User: The target is a ferric uptake regulator family protein from Rheinheimera: MTKNRKQVMALLQTKNTAMSAYEVIAAMQQEYDVNLHPMAAYRALDFLLQMHCVLHLRTINKFLYIDGQQHCFWQVFICDNCRQIEKYPLPATIARPMLQHTGSAFQTKDLHIELHGLCKNCCDVPHT

The starting binder is an antibody Fv: VH: QVQLQESGPGLVKPSETLSLTCTVSGSSISNEFWHWVRQPPGKGLEGLGVIFGYGGANYNSALMSRVTISKDNSKSQVSLKMSSLTAADTAVYYCARLPSDDEESVWGQGTTVTVSS VL: DIQMTQSPSSLSASLGDRVTISCSASQGINDFLNWYQQKPDGTVKLLIYYADDLESGVPSRFSGSGSGTDYTLTISSLQPEDIATYYCQQDNRFPFTFGGGTKLEIK

Predicted starting complex, target first:
Amino acid sequence: MTKNRKQVMALLQTKNTAMSAYEVIAAMQQEYDVNLHPMAAYRALDFLLQMHCVLHLRTINKFLYIDGQQHCFWQVFICDNCRQIEKYPLPATIARPMLQHTGSAFQTKDLHIELHGLCKNCCDVPHT
Amino acid sequence: QVQLQESGPGLVKPSETLSLTCTVSGSSISNEFWHWVRQPPGKGLEGLGVIFGYGGANYNSALMSRVTISKDNSKSQVSLKMSSLTAADTAVYYCARLPSDDEESVWGQGTTVTVSS
Amino acid sequence: DIQMTQSPSSLSASLGDRVTISCSASQGINDFLNWYQQKPDGTVKLLIYYADDLESGVPSRFSGSGSGTDYTLTISSLQPEDIATYYCQQDNRFPFTFGGGTKLEIK
């Protein structure tokens, strides 16, 4: 195990915002003076995904810290204008029936919901 | 100097739940990876699961239905629970800080758990 | 899961001998391979991490090598205190898995 995995996690937790792999690489240089190769960054992020410490927000291709011990399922609100992120636990009483509803033989590994729209600040701005 | 100390019952009955606690001194648990490992008599080391001190855990796939690892950062404790015990769960149980290039690996001395009627 | 195959399962060697222990993974592990020593009293310590990095305080007669799926622990000159069981472990992908162990005895 490398310290890069721990450092990447600390960045994501401290920033508490969604970051792309390239934003992680830049922050690693700024915060830790580490030149993290893109492949090493993706390996660190994949490791943290397997630990359930991070969500991969596929609609924006960014990674977001979560407290995986307290909650297994998440809903994430993404502002399409300013990219503000809000994350909320999704109660298992809602999430678990969704996974079981189809009767599918698929082995589902995780669940989260990505919701796109406008945050309050961007909703109050007149459109042109 | 980091020290790990396992504590819990030495003897438990079949079908009961095992509860072990690893108390960490000399280090915060928050930014580290913590491993529970067991060794049945005369056999090798078997990983049970790993927890990251900021949260998140992953478990041995054969045992994940019976094993829960949790933490308490304020008490510097990492805990193991294992339900539905059988004699096959008799082993020495260790807690350890996983190896890293920035921190030394540390193991507890282990605690023996016997599952018997 | 990644299976770790360790050989030999036991080994007897003379003091001063060069000893090698092999560890093979069922898939590539990107050098995320650790070597542990377990003394007869049950005490476990790390020798090598990340395939070839020596842990602090470990004698320089211990070394690691390998890549991909195949890794080796080498003791260049066997000492009396090296009587132990040696385990490899991968920490590339969950769940982290150990080899079956190699019991080393001095004849």

Where do they meet?

Model: The site spans the target's N-terminal tail, the helix carrying Arg5, Lys6 and Met9, and another helix carrying Phe47 and Met51. Every structure and binding effect here is predicted, not measured. Numbering is sequential along each chain; binder residues are marked heavy or light, and the rest are the target's.

User: Does a mutant with heavy Asn31→Pro, heavy Gly56→Glu and light Arg93→Thr gain or lose affinity against the starting design?

Model: It loses predicted affinity. Heavy Asn31 and Gly56 only graze the target, while light Arg93 forms a salt bridge with Asp46. Threonine lacks that charge, which may matter, but the mutant has no reliable pose. The starting design remains the current lead.

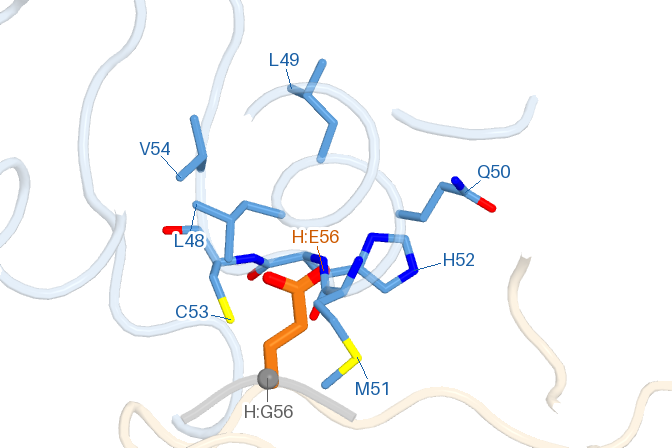
Heavy Gly56→Glu overlaid on the earlier pose near Met51 and His52, with the old side chain gray, the new orange and target residues blue. Only one of the repeated predictions is pictured each time, with dashes for its possible hydrogen bonds; the description keeps to bonds found in a majority of the models.

User: Would heavy Phe52→Ile with heavy Asp102→Asn outcompete the current lead?

Model: No, it is predicted to lose. Heavy Phe52 rests against Met9 and Cys53, and heavy Asp102 pairs with Lys6. The new pose is uncertain, but neutralizing that acid is a plausible cost.

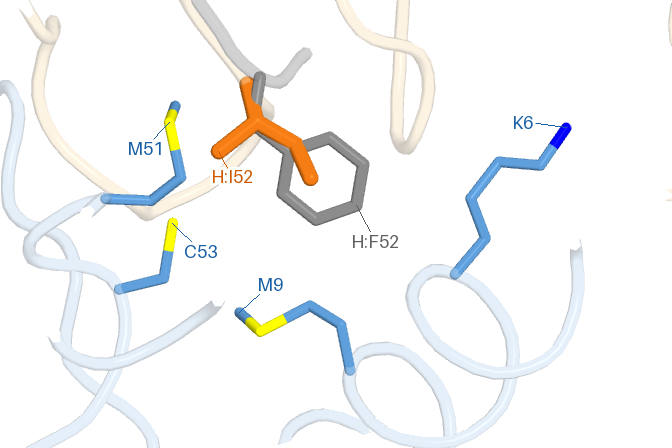
Heavy Phe52→Ile overlaid on the earlier pose near Met9 and Cys53.

User: Could heavy Tyr54→Arg with light Phe32→Asp boost binding?

Model: Yes, modelled binding rises. Heavy 54 lies against Gln13 either way. Light 32 trades packing on Met1, Thr2 and Arg5 for a salt bridge with Arg5, suggesting that this basic patch welcomes an acid. Both edits carry forward.

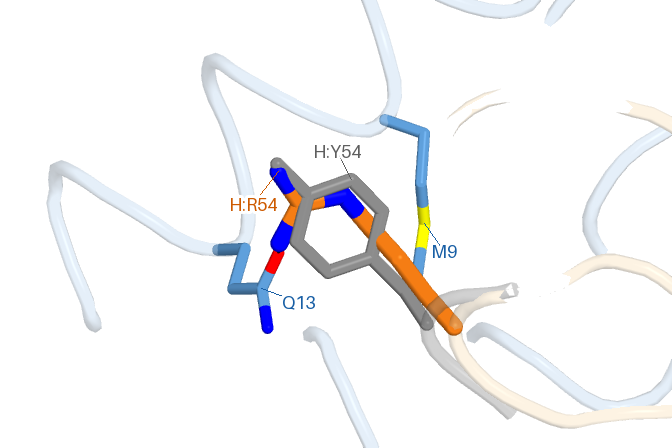
Heavy Tyr54→Arg with Met9 and Gln13.

User: Does heavy Ser100→His with heavy Asp102→Glu improve affinity?

Model: No, predicted affinity drops sharply. The original residues hold Lys6 by a hydrogen bond and a salt bridge. Larger replacements may crowd it, though no dependable pose emerges.

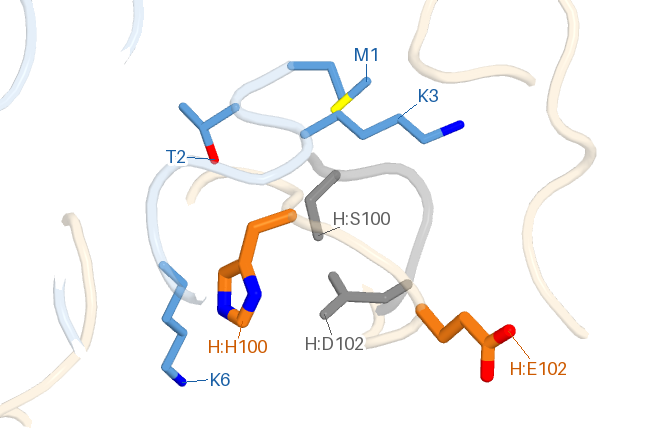
Heavy Ser100→His and Asp102→Glu with Lys3 and Lys6.

User: Is affinity gained or lost with heavy Pro99→Arg and heavy Asp101→Glu?

Model: The prediction is a gain. Heavy 99 goes from brushing Met1 to no lasting contact. Heavy Asp101 leans on Lys3, whereas glutamate hydrogen-bonds to the backbone from Asn4 through Gln7. Its extra length probably lets it cap the helix start, where exposed amides favor an acid. Light Asp32 loses its Arg5 bridge, yet this becomes the current lead.

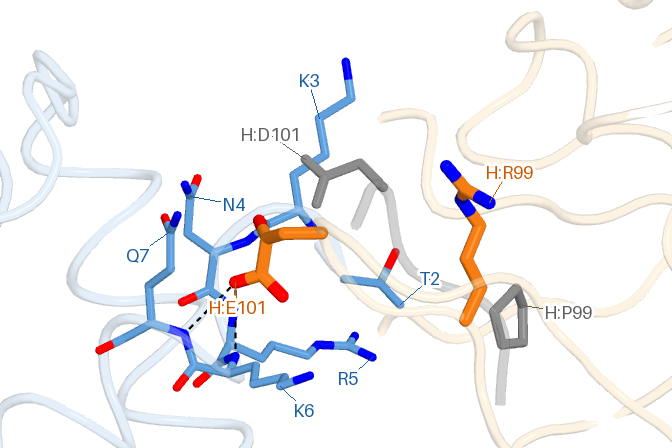
Heavy Asp101→Glu and Pro99→Arg near Asn4 through Gln7, with the old binder overlaid on the new pose.

User: Would heavy Ala57→Gln with light Asp32→Asn beat the current lead?

Model: No, it is expected to lose badly. Heavy 57 gives up backbone hydrogen bonds with Met51 and His52, and light 32 leaves Met1 for His37 as the pose shifts. Either edit could be responsible.

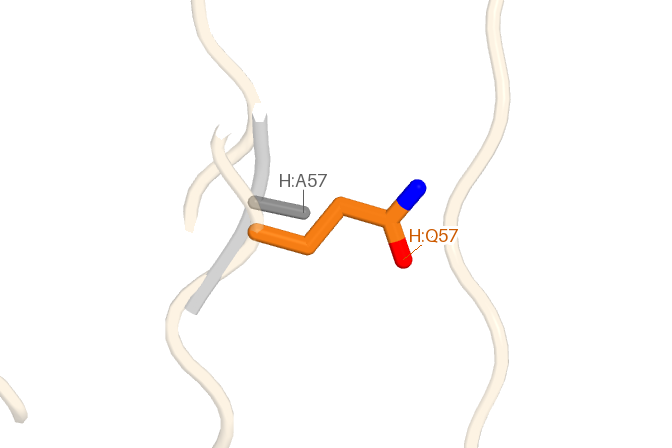
Heavy Ala57→Gln, with the old binder overlaid on the new pose and no target residue close enough to draw.

User: Could light Asp91→Leu with light Phe96→Tyr strengthen binding?

Model: No, computed binding falls steeply. Light Asp91 pairs with Arg5, and light Phe96 sits against Phe47. Removing a charge partner and adding a hydroxyl to a greasy contact could both hurt, but the new pose is unresolved.

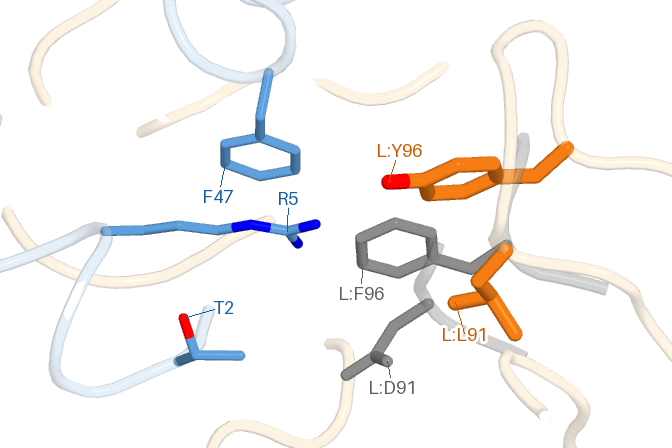
Light Asp91→Leu and Phe96→Tyr with Arg5 and Phe47.

User: Do heavy Phe52→Ala and heavy Ser105→Ala raise affinity?

Model: Yes, predicted affinity improves. Heavy 52 gives up packing on Met9 and Cys53, and heavy 105 makes no stable contact either way. Heavy Glu32 and Phe33 now pack against Lys6, so removing the ring may let its neighbors settle closer. Both edits are kept.

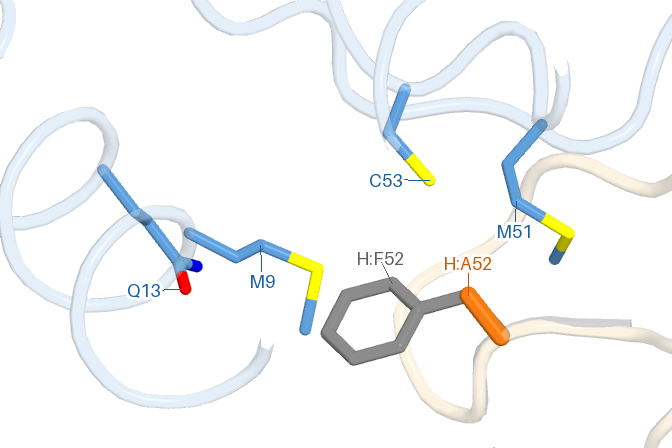
Heavy Phe52→Ala with Met9, Met51 and Cys53.

User: Does the heavy Ile51→Ala, light Asp91→Gln mutant gain or lose affinity?

Model: It loses affinity in the model. Heavy 51 only skims Met51 in either form. Light Asp91, now paired with Lys3, becomes a glutamine that just brushes Arg5. Contacts gained elsewhere apparently cannot offset the missing charge.

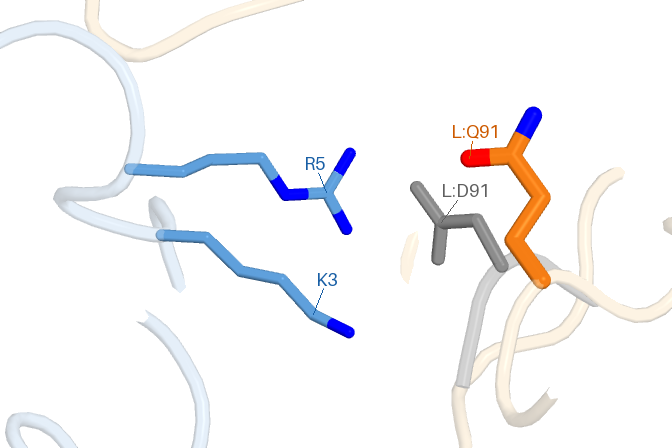
Light Asp91→Gln with Lys3 and Arg5.

User: Would heavy Ala57→Gly with heavy Glu101→Asp outcompete the current lead?

Model: No, the prediction puts it behind. Heavy 57 keeps its backbone bonds, and aspartate still binds the backbone from Arg5 to Gln7. However, light Phe94 slips off Phe47 and Gln50. The shorter acid may pull the binder out of register, though the contacts do not settle this.

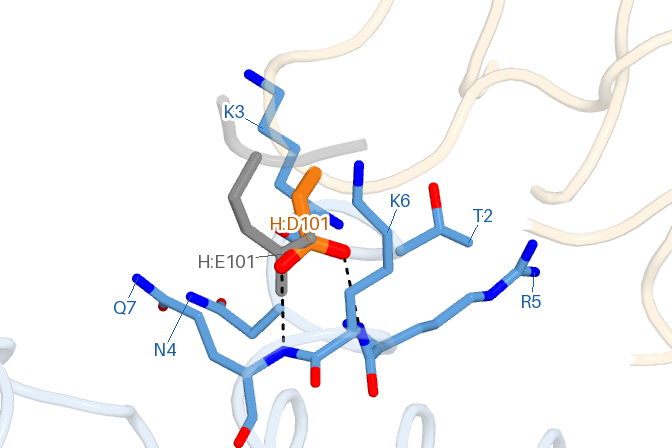
Heavy Glu101→Asp with Thr2 through Gln7.

User: Could light Asn30→Tyr, Asp32→Trp and Phe94→Ile boost binding?

Model: No, predicted binding weakens greatly. Light Asn30 grazes Arg43, light Asp32 now pairs with Lys3, and light Phe94 covers Phe47, Gln50 and Met51. Losing the acid or the flat ring could explain it, but the mutant has no trustworthy pose.

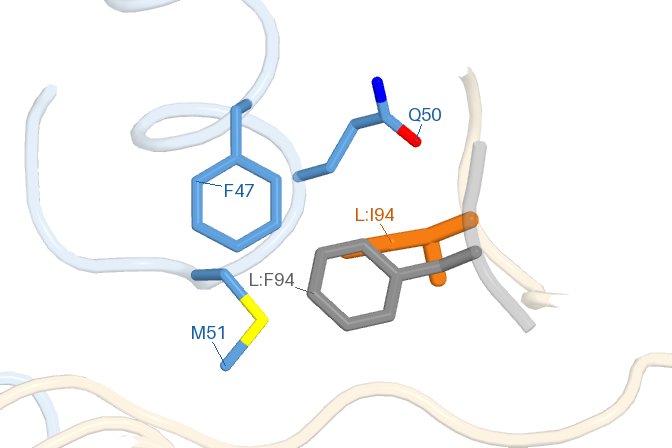
Light Phe94→Ile with Phe47, Gln50 and Met51.

User: Do heavy Ala57→Pro, heavy Glu104→Pro and light Asp52→Ser improve affinity?

Model: Yes, computed affinity improves. Proline has no amide hydrogen, and heavy 57 loses its bond to Met51 while keeping the one to His52. Heavy Gly56 takes over the Met51 backbone, heavy Ala52 packs on Met51, and heavy Arg54 bonds to Gly68. The other two positions make no lasting contact before or after. Loop stiffening may help, and all three edits carry forward.

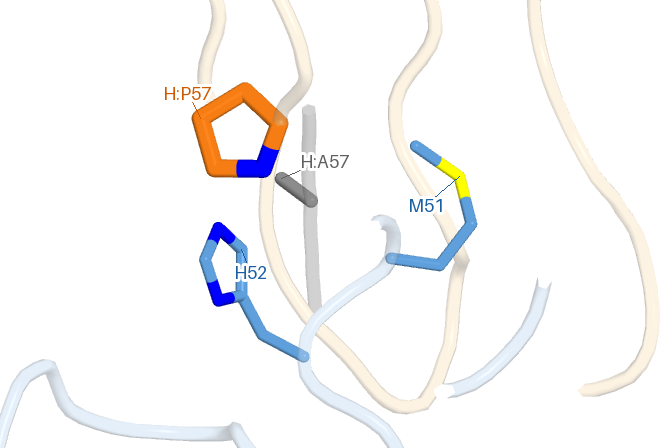
Heavy Ala57→Pro with Met51 and His52.

User: Is affinity gained or lost with heavy Arg54→Tyr, heavy Glu101→Asp and light Phe94→Leu?

Model: Much is predicted to be lost. Heavy 54 loosens from Gln13 and Gly68, heavy 101 releases Thr2 and the Asn4 backbone, and light 94 retains only Gln50. The salt bridge from heavy Asp102 to Lys6 also breaks, so no single edit can be blamed.

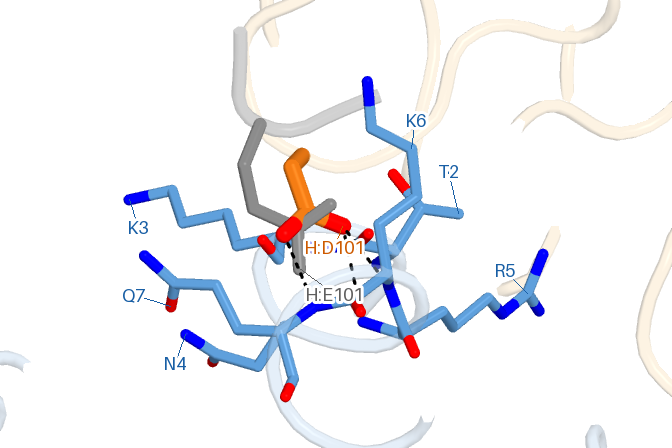
Heavy Glu101→Asp with Thr2 through Gln7.

User: Would heavy Phe33→Ile, Gly56→Ser and Ser100→Gly outcompete the current lead?

Model: No, it is expected to trail far behind. Heavy Phe33 spans Met9, Phe47, Leu48 and Met51, but isoleucine reaches only Phe47 and Lys6. Heavy 56 trades its Met51 backbone bond for packing on His52, and heavy 100 largely releases Lys6. The pose shifts, perhaps because the hydrophobic patch is underfilled.

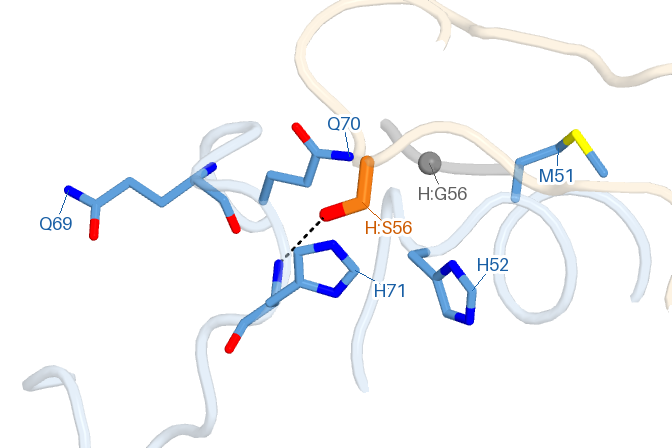
Heavy Gly56→Ser with Met51 and His52.

User: Could heavy Glu32→His with heavy Gly55→Lys strengthen binding?

Model: No, modelled binding drops heavily. Heavy 32's salt bridge with Lys6 becomes a hydrogen bond. The new lysine presses on His52, which glycine only skims, and heavy Gly56 and Pro57 lose their backbone bonds as the pose moves. That turn may have little spare room.

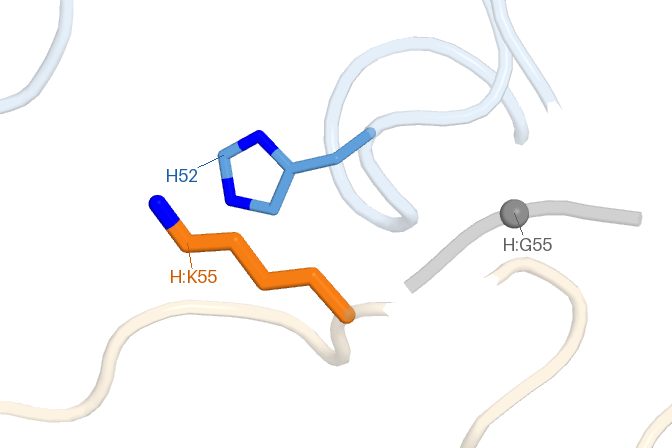
Heavy Gly55→Lys near His52, with the old binder overlaid on the new pose.

User: Does heavy Phe33→Leu with light Phe96→Leu improve affinity?

Model: No, predicted affinity falls markedly. Heavy 33 keeps Phe47 and gains Met1 but loses Met9, Leu48 and Met51. Light 96 loses Phe47, and heavy Glu101 loses part of its helix cap. Leucine seems too small to replace these rings.

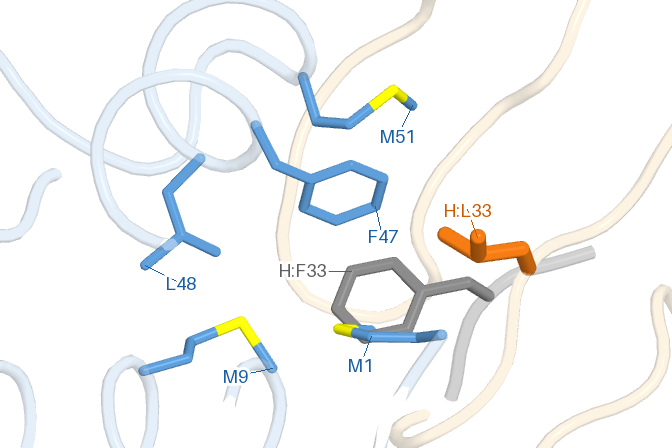
Heavy Phe33→Leu with Met9, Phe47, Leu48 and Met51.

User: Which design is best overall, and what does this target want?

Model: The best is the mutant that introduces heavy Pro57, with a confident modelled interface and far better predicted binding than the start: VH: QVQLQESGPGLVKPSETLSLTCTVSGSSISNEFWHWVRQPPGKGLEGLGVIAGRGGPNYNSALMSRVTISKDNSKSQVSLKMSSLTAADTAVYYCARLRSEDEPAVWGQGTTVTVSS VL: DIQMTQSPSSLSASLGDRVTISCSASQGINDDLNWYQQKPDGTVKLLIYYASDLESGVPSRFSGSGSGTDYTLTISSLQPEDIATYYCQQDNRFPFTFGGGTKLEIK

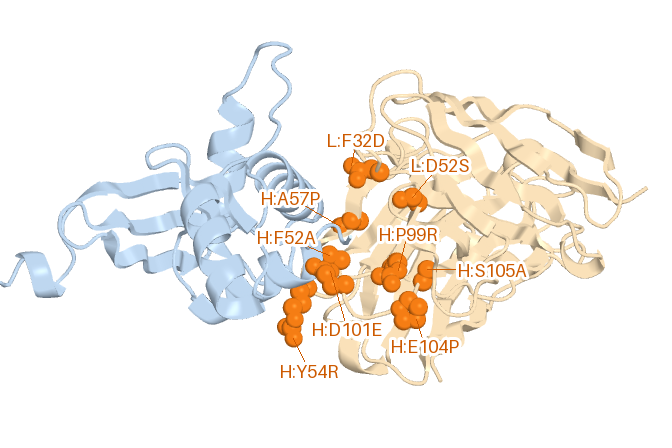
The final complex, with the target pale blue, the binder pale orange and side chains differing from the start as orange spheres.

The predictions favor acids around the basic N-terminus: heavy Glu32 and Asp102 for Lys6, light Asp32 for Lys3, light Asp91 for Lys3 and Arg5, and glutamate at heavy 101 to cap the helix. They favor phenylalanine at heavy 33, light 94 and light 96 over the patch around Phe47 and Met51. Near Met51 and His52, they prefer a compact heavy loop with Ala52, Gly55, Gly56 and Pro57, plus heavy Arg54 against Gln13.

Because the edits come in groups, these preferences are inferences. They argue against neutralizing those acids, shortening heavy Glu101, swapping those rings for aliphatic side chains, or adding bulk at heavy 55 to 57.